Biochemist: The target is the chromosome segregation protein ParM from Enterobacterales: MYVTQYSAECMLFIWYMIKRMRKMSGNGTKHRMSAVQRTILLSMYLLEKKLKEPIAISDLRRIINTNRASLEEPLLERGNFAVSCKTLNERGYLTKYRDKRTLKVAYRLTEAGKVDGKVLSDIYLKSLEEE

The starting nanobody, numbered sequentially along its chain, is: DVQLVESGGGLVQPGGSLRLSCAASGFTFSNYFMGWFRQAPGKEREFIGSIVPKGGETFYAVSEKGRFTISRDNSKNTLYLQMNSLRPEDTAVYYCAAADARRLGSGSYWGQGTLVTVSS

Structure prediction before any mutation:
């Protein structure tokens, strides 16, 4: 169960969400979030509906960077991306996992993460309707 | 049943142009993000670009910016890909795909593909 199949399917609309998340300032979540953190949370909210396992940090970064490259945005560096995920974890949005076989770091949304992920998803849907 | 059927592929010389079509049925076309992907032999499927449900905004992979144009005609349930200045490395099977803009995470639909060969 890996992102390659889902990243191909998700590229149809994730770019639109990233674009909208970049333009937002303040969004009704409990914590102030950077555009990158909002993108992580929304992307995980959408991907978790299809995945039954924690999402590997390397897979998530790859999905986001594919879309950022096409939006002519700077790619997210591995270290900086990991810090963003750690910050979301420390704020109670993500639960950290480590795959015992590969030692890869992965995350799942907490309940608070799902609540705020839904807020971001609703903003996306409202923006799409206003087109 | 949902169907996406690509057409317009074929053999073309370098520097030439082709217009691909994707005829959609079995769903409300105007509610879907639509897009194009391609797969060259031995390579992973590559994203080309996509277009919002109402057609007002498009998004292109960096590598294809400037040569390809995506459009849609919601009255005909058809998605288009205009390809110009074709090169041998554009040789691939081209797929259209659809994702429901209002049901995030519901999955996507894929066509069976149309072959484009760019060769002298």
């Amino acid at each position: 169960m890996y992102v390659t199949q889902y990243s191909a399917e998700c590229m149809l609309f994730i770019w639109y969400m990233i674009k909208r998340m970049r333009k937002m300032s303040g969004n009704g979540t409990k914590h102030r979030m950077s555009a990158v953190q909002r993108t992580i949370l929304l992307s995980m909210y959408l991907l978790e509906k299809k995945l039954k396992e924690p999402i590997a940090i390397s897979d998530l970064r790859r999905i986001i960077n594919t879309n950022r490259a096409s939006l002519e945005e700077p790619l997210l560096e591995r270290g900086n991306f990991a810090v963003s995920c750690k910050t979301l974890n420390e704020r109670g949005y993500l639960t950290k996992y480590r795959d015992k076989r590969t030692l890869k770091v992965a995350y799942r949304l907490t309940e608070a993460g799902k609540v705020d992920g839904k807020v971001l998803s609703d903003i996306y849907l409202k923006s799409l309707e206003e087109e | 049943d949902v169907q996406l059927v690509e057409s317009g592929g074929g053999l073309v010389q370098p520097g030439g142009s082709l217009r691909l079509s994707c005829a959609a049925s079995g769903f409300t076309f105007s509610n879907y993000f639509m897009g194009w992907f391609r797969q060259a032999p031995g390579k992973e499927r590559e994203f080309i670009g996509s277009i919002v449900p109402k057609g007002g905004e498009t998004f292109y992979a960096v590598s294809e910016k400037g040569r390809f144009t995506i459009s849609r005609d919601n009255s005909k349930n058809t998605l288009y890909l205009q390809m110009n200045s074709l090169r041998p490395e554009d040789t691939a099977v081209y797929y259209c795909a659809a994702a429901d803009a209002r049901r995030l995470g519901s999955g996507s639909y894929w066509g069976q593909g149309t072959l484009v060969t760019v060769s002298s």

Structural biologist: All the structures and binding outcomes here are predicted rather than measured.

Biochemist: With Ala101Ile, Gly105Val and Ser108Leu in CDR3, does the nanobody hold onto the target as well as before?

Structural biologist: No, it is predicted to hold on far less well. Originally, Ala101 grazes the target's Tyr124, Leu125 and Leu128, Gly105 grazes its Leu46 and Lys50, and Ser108 rests against its Glu9. The variant has no reliable pose. The added bulk may crowd the interface, but no single swap can be blamed. The starting design remains the baseline.

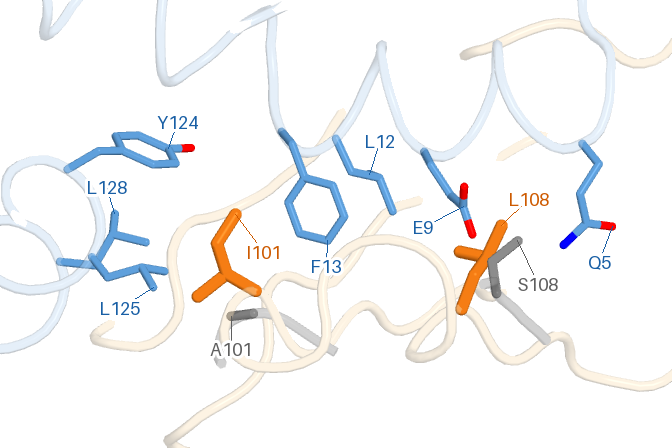
Binder swaps Ala101Ile and Ser108Leu near target Glu9, Tyr124 and Leu128, with old side chains gray, new ones orange and target residues blue. Each close-up shows one of several predicted models, with close polar atoms joined by dashes; a bond that most other predictions lack is treated as absent in the text.

Biochemist: What happens to affinity with Ser50Trp in CDR2?

Structural biologist: Predicted affinity falls, so serine stays. Ser50 sits against target Leu12 and hydrogen bonds to both that residue's backbone and target Trp15. Tryptophan leaves the binder's placement uncertain, probably because its large ring cannot reproduce those close polar contacts.

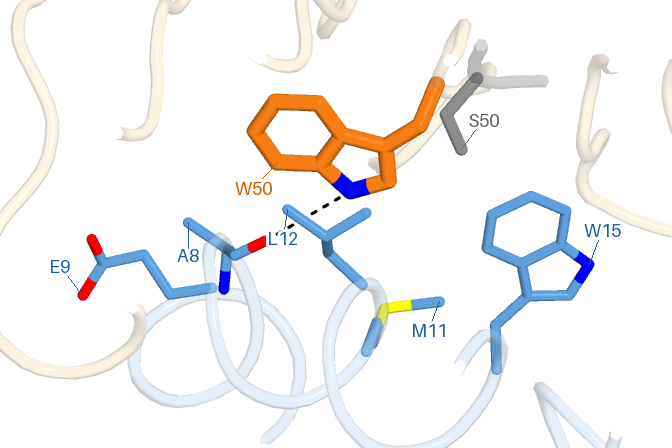
Binder Ser50Trp with target Met11, Leu12 and Trp15.

Biochemist: Is the binder worse than the baseline after Ala101Trp alone?

Structural biologist: Yes, it is predicted to bind far worse, and the swap is dropped. Alanine only brushes the target helix carrying Tyr124, Leu125 and Leu128, yet tryptophan yields no dependable complex. A light contact apparently does not mean there is room for a large ring.

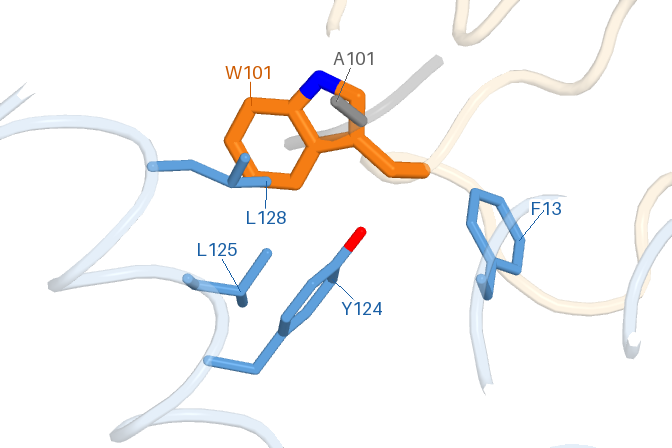
Binder Ala101Trp beside target Phe13, Tyr124, Leu125 and Leu128.

Biochemist: Does the Thr58His variant hold on as well as the baseline?

Structural biologist: Yes, about as well in the predictions. Either side chain at this CDR2 position just skims target Trp15, which may be why the choice matters little. Elsewhere, binder Ala99 loses contact with target Phe13. With no clear gain, threonine stays.

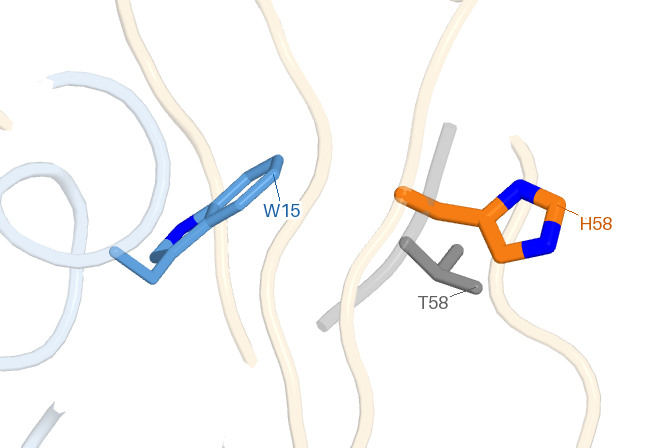
Binder Thr58His next to target Trp15.

Biochemist: How does affinity respond to Gly35Arg in CDR1?

Structural biologist: Computed affinity falls sharply, so glycine is retained. Gly35 lies just within reach of target Leu12, and the arginine variant cannot be placed with confidence. A long, charged side chain is probably hard to accommodate beside that hydrophobic residue.

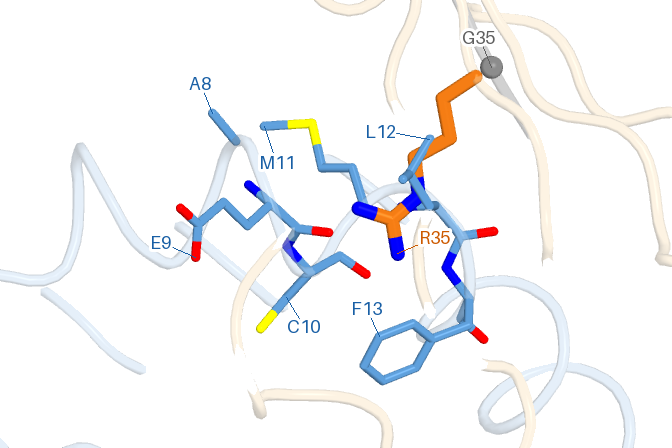
Binder Gly35Arg, laid onto the earlier design's pose, with target Ala8 through Phe13.

Biochemist: Does Ser50Asn make a worse binder?

Structural biologist: Yes, predicted binding is far worse, and the baseline stands. No convincing pose replaces the one in which serine bonds to target Leu12 and Trp15. Asparagine can also form hydrogen bonds, so polarity alone seems insufficient. Serine's short reach and geometry probably matter too.

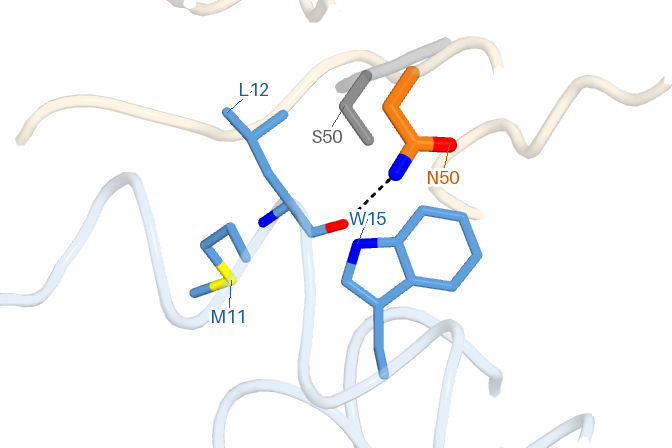
Binder Ser50Asn with target Met11, Leu12 and Trp15.

Biochemist: With Gly35Ile, Val52Met and Ala101Phe together, is the hold as good as before?

Structural biologist: No, the modelled hold is much weaker, and none is kept. In the baseline, Val52 lies against target Trp15, Tyr16 and Glu131, while binder Gly35 and Ala101 make only glancing contacts. Enlarging all three leaves no trustworthy pose. Crowding is plausible, though the effects cannot be separated.

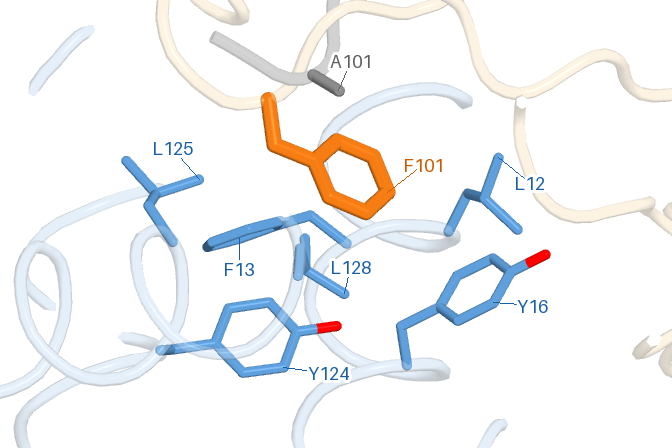
Binder Ala101Phe near target Phe13, Tyr16, Tyr124 and Leu128.

Biochemist: What does Ser108Met do to affinity?

Structural biologist: Predicted affinity rises, and this becomes the baseline. Serine meets only target Glu9, whereas methionine also reaches Ala8 and Leu12 on the same helix. Its flexible, nonpolar chain seems to cover that surface better, even though binder Ala99 loses its close contacts with target Leu12 and Phe13.

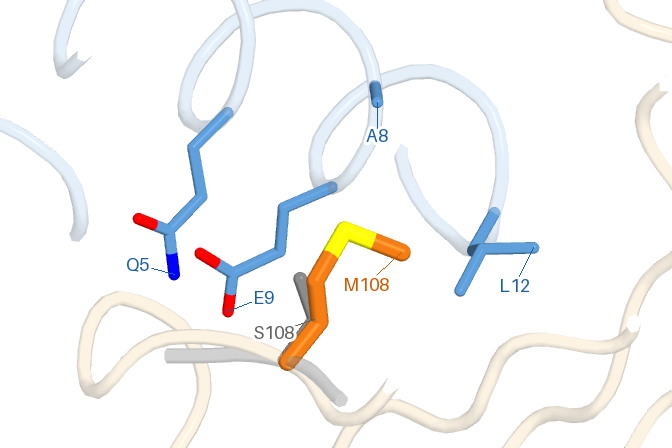
Binder Ser108Met with target Gln5, Ala8, Glu9 and Leu12.

Biochemist: Is binding worse after adding Val52Ala, Ala99Gly and Gly105Val?

Structural biologist: No, it is predicted to be better, and all three carry forward. Position 105 trades a backbone hydrogen bond to target Glu9 for valine contacts with target Tyr6, Phe13, Leu47 and Lys50, a largely nonpolar patch. Binder Ala52 keeps target Tyr16 but gives up Trp15, and binder Gly99 only grazes target Leu12. Binder Ala101 also gains a backbone hydrogen bond to target Tyr124. Covering the patch may help, but the gain belongs to the combination.

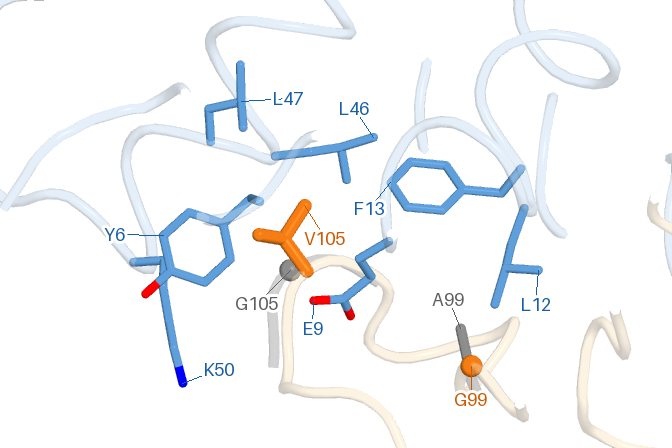
Binder Gly105Val and Ala99Gly among target Tyr6, Leu12, Phe13, Leu47 and Lys50.

Biochemist: Does Glu57Arg in CDR2 preserve the hold?

Structural biologist: No, the predicted hold is far weaker, so glutamate stays. Glu57 rests on target Trp15 and forms salt bridges with target Lys19 and Arg20, although the target's negative Glu131 is also close. Arginine gives no reliable pose, probably because it turns attraction to those basic residues into repulsion.

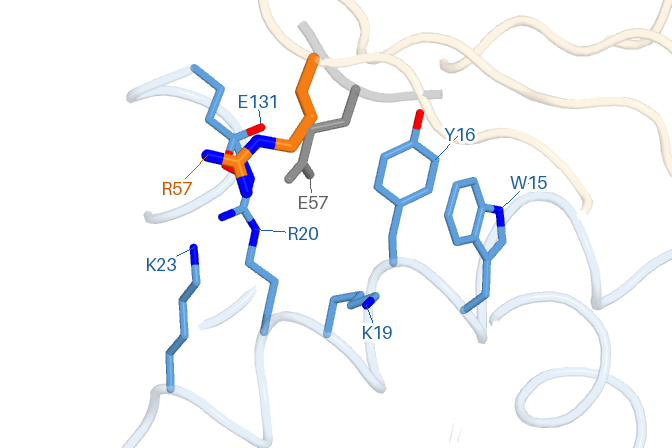
Binder Glu57Arg with target Trp15, Lys19, Arg20 and Glu131.

Biochemist: Where does affinity go with Phe33Met in CDR1?

Structural biologist: It drops steeply in the predictions, and the swap is discarded. Phe33 nestles among target Leu12, Phe13, Trp15, Tyr16 and Leu128. Methionine keeps the aromatic neighbours but loses the leucines, and binder Ser50 loses its hydrogen bond to the target's Leu12 backbone. The broad, rigid ring may both fill this site and steady nearby contacts.

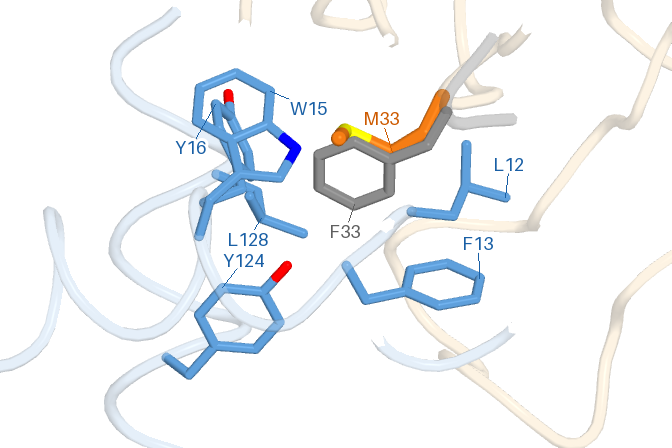
Binder Phe33Met among target Leu12, Phe13, Trp15, Tyr16 and Leu128.

Biochemist: Is Leu104Met in CDR3 worse than the baseline?

Structural biologist: No, it is expected to bind better and becomes the baseline. Both side chains touch target Phe13 and Leu46, but methionine leaves target Tyr124 and reaches Met17 and Leu47. An unbranched chain may thread more easily between these hydrophobic helix faces.

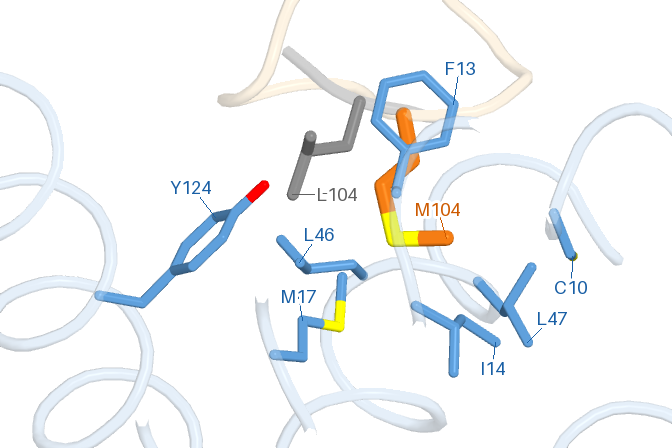
Binder Leu104Met with target Phe13, Met17, Leu46, Leu47 and Tyr124.

Biochemist: Does the Ser50Tyr variant hold on equally well?

Structural biologist: No, its computed hold is much weaker, and serine remains. Serine's bonds to target Leu12 and Trp15 give way to an uncertain pose. Tyrosine has a hydroxyl too, but carries it beyond a bulky ring, presumably too far out to serve the same partners.

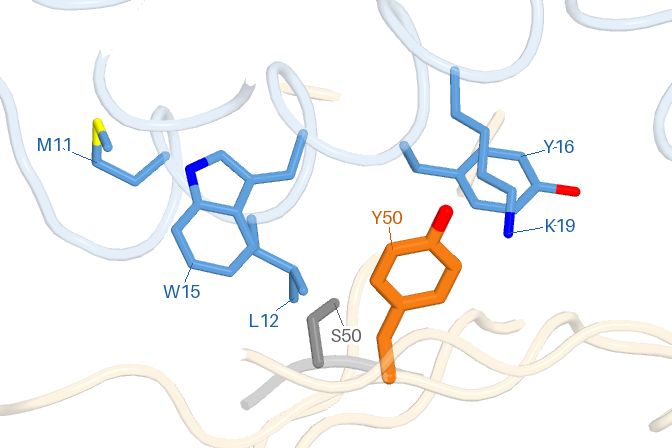
Binder Ser50Tyr near target Leu12, Trp15 and Tyr16.

Biochemist: What happens to affinity with Ala101Pro?

Structural biologist: Modelled affinity rises, and proline joins the baseline. It preserves alanine's packing and backbone hydrogen bond with target Tyr124 while adding contact with target Leu125 and Leu128. Its compact ring seems to fit where bulkier groups do not, and may also stiffen CDR3.

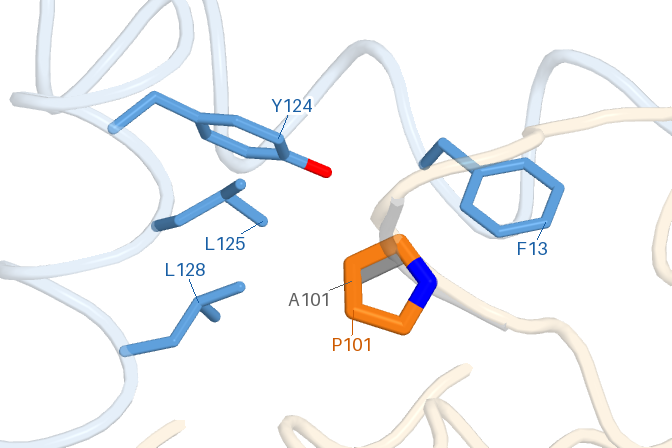
Binder Ala101Pro beside target Tyr124, Leu125 and Leu128.

Biochemist: Is the binder any worse for Arg103Leu?

Structural biologist: No, predicted binding improves, so leucine is kept. Arginine at this CDR3 position merely skims target Leu46, and leucine skims both that residue and target Lys49, which hardly explains the gain. Binder Ser106 gains a hydrogen bond to the backbone of target Lys50, so the effect may be indirect.

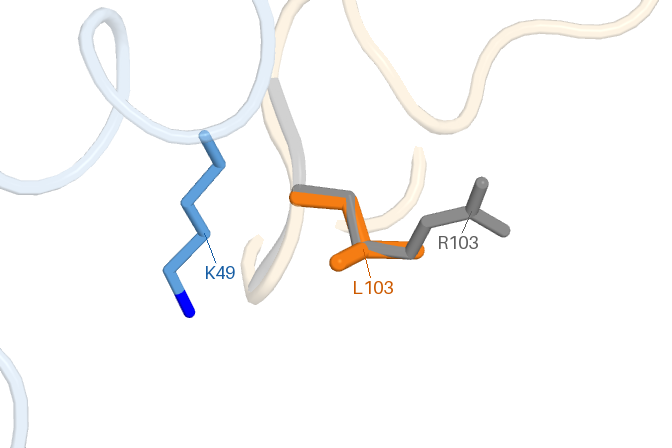
Binder Arg103Leu next to target Lys49.

Biochemist: Does the binder hold on as well with Gly99Ala, which restores the original residue?

Structural biologist: No, it is predicted to hold on less well, so glycine stays. Glycine grazes target Leu12 and Phe13, and alanine only Leu12. Meanwhile binder Phe33 loses its packing against target Leu12, Pro101 against target Tyr124, and Met104 against target Cys10. The extra methyl may nudge its neighbours out of position.

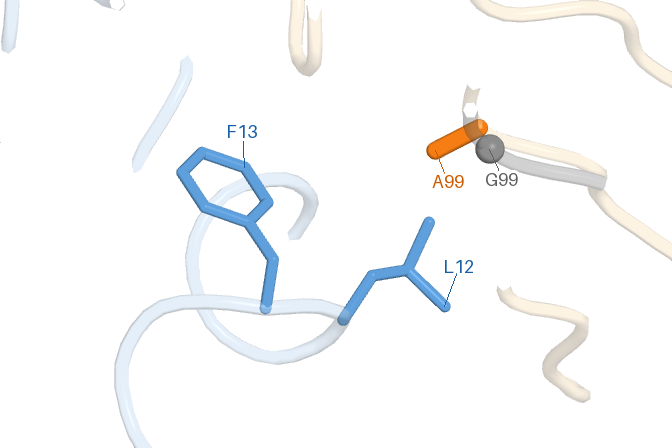
Binder Gly99Ala with target Leu12 and Phe13.

Biochemist: How does affinity change with the reversal Met108Ser?

Structural biologist: Predicted affinity falls a long way, and methionine is retained. In this baseline it touches target Glu9 and Phe13, while serine reaches only Glu9. Binder Trp110 gains a hydrogen bond to target Glu9, but binder Val62 loses one to target Ser70. Nonpolar reach from position 108 again appears valuable.

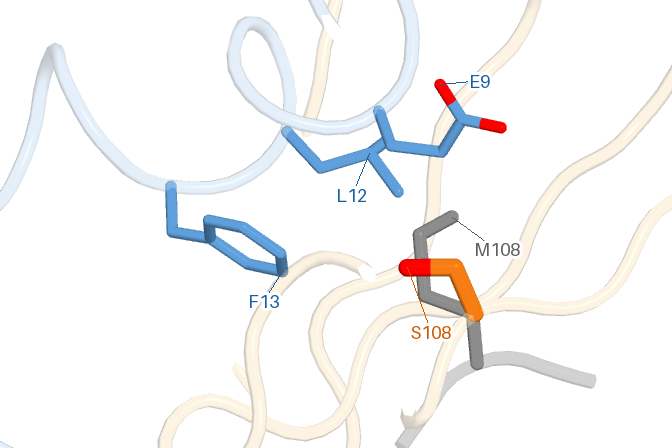
Binder Met108Ser near target Glu9, Leu12 and Phe13.

Biochemist: Is binding worse after Phe59Tyr in CDR2?

Structural biologist: Yes, it is predicted to be worse, and phenylalanine stays. Both rings contact target Met11, Trp15, Asn67, Ser70 and Leu71, and tyrosine even adds a hydrogen bond to the Asn67 backbone. The contacts do not explain the loss, though stripping water from the hydroxyl might cost more than the bond returns.

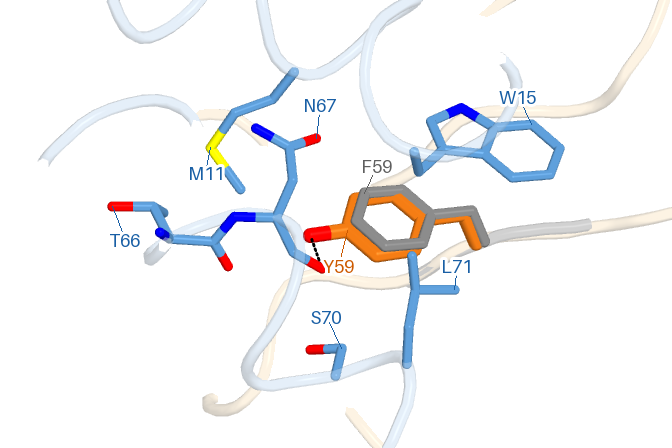
Binder Phe59Tyr among target Met11, Trp15, Asn67, Ser70 and Leu71.

Biochemist: Which design comes out best overall?

Structural biologist: The one combining Val52Ala, Ala99Gly, Ala101Pro, Arg103Leu, Leu104Met, Gly105Val and Ser108Met. It has a confidently modelled interface and is predicted to bind far better than the start: DVQLVESGGGLVQPGGSLRLSCAASGFTFSNYFMGWFRQAPGKEREFIGSIAPKGGETFYAVSEKGRFTISRDNSKNTLYLQMNSLRPEDTAVYYCAAGDPRLMVSGMYWGQGTLVTVSS

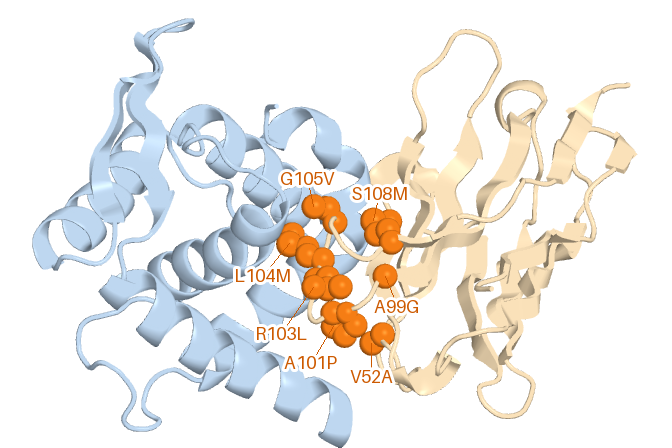
The whole final complex, with the target pale blue, the binder pale orange and side chains that differ from the start as orange spheres.

Biochemist: What does this target want from a binder?

Structural biologist: The predictions favor a close hydrophobic fit around the target helix bearing Leu12, Phe13, Trp15 and Tyr16. On the binder, that means phenylalanines at 33 and 59, flexible methionines at 104 and 108, and a compact proline at 101 facing target Tyr124, Leu125 and Leu128. Leucine is preferred to arginine at 103, while binder Val105 and Ala52 are supported only as part of a combination.

They also favor specific polar anchors: the binder's small Ser50 for target Leu12 and Trp15, and its acidic Glu57 for target Lys19. They disfavor bulk at binder positions 35, 50 and 101, a positive charge at 57, a hydroxyl on the ring at 59, and even a methyl at 99.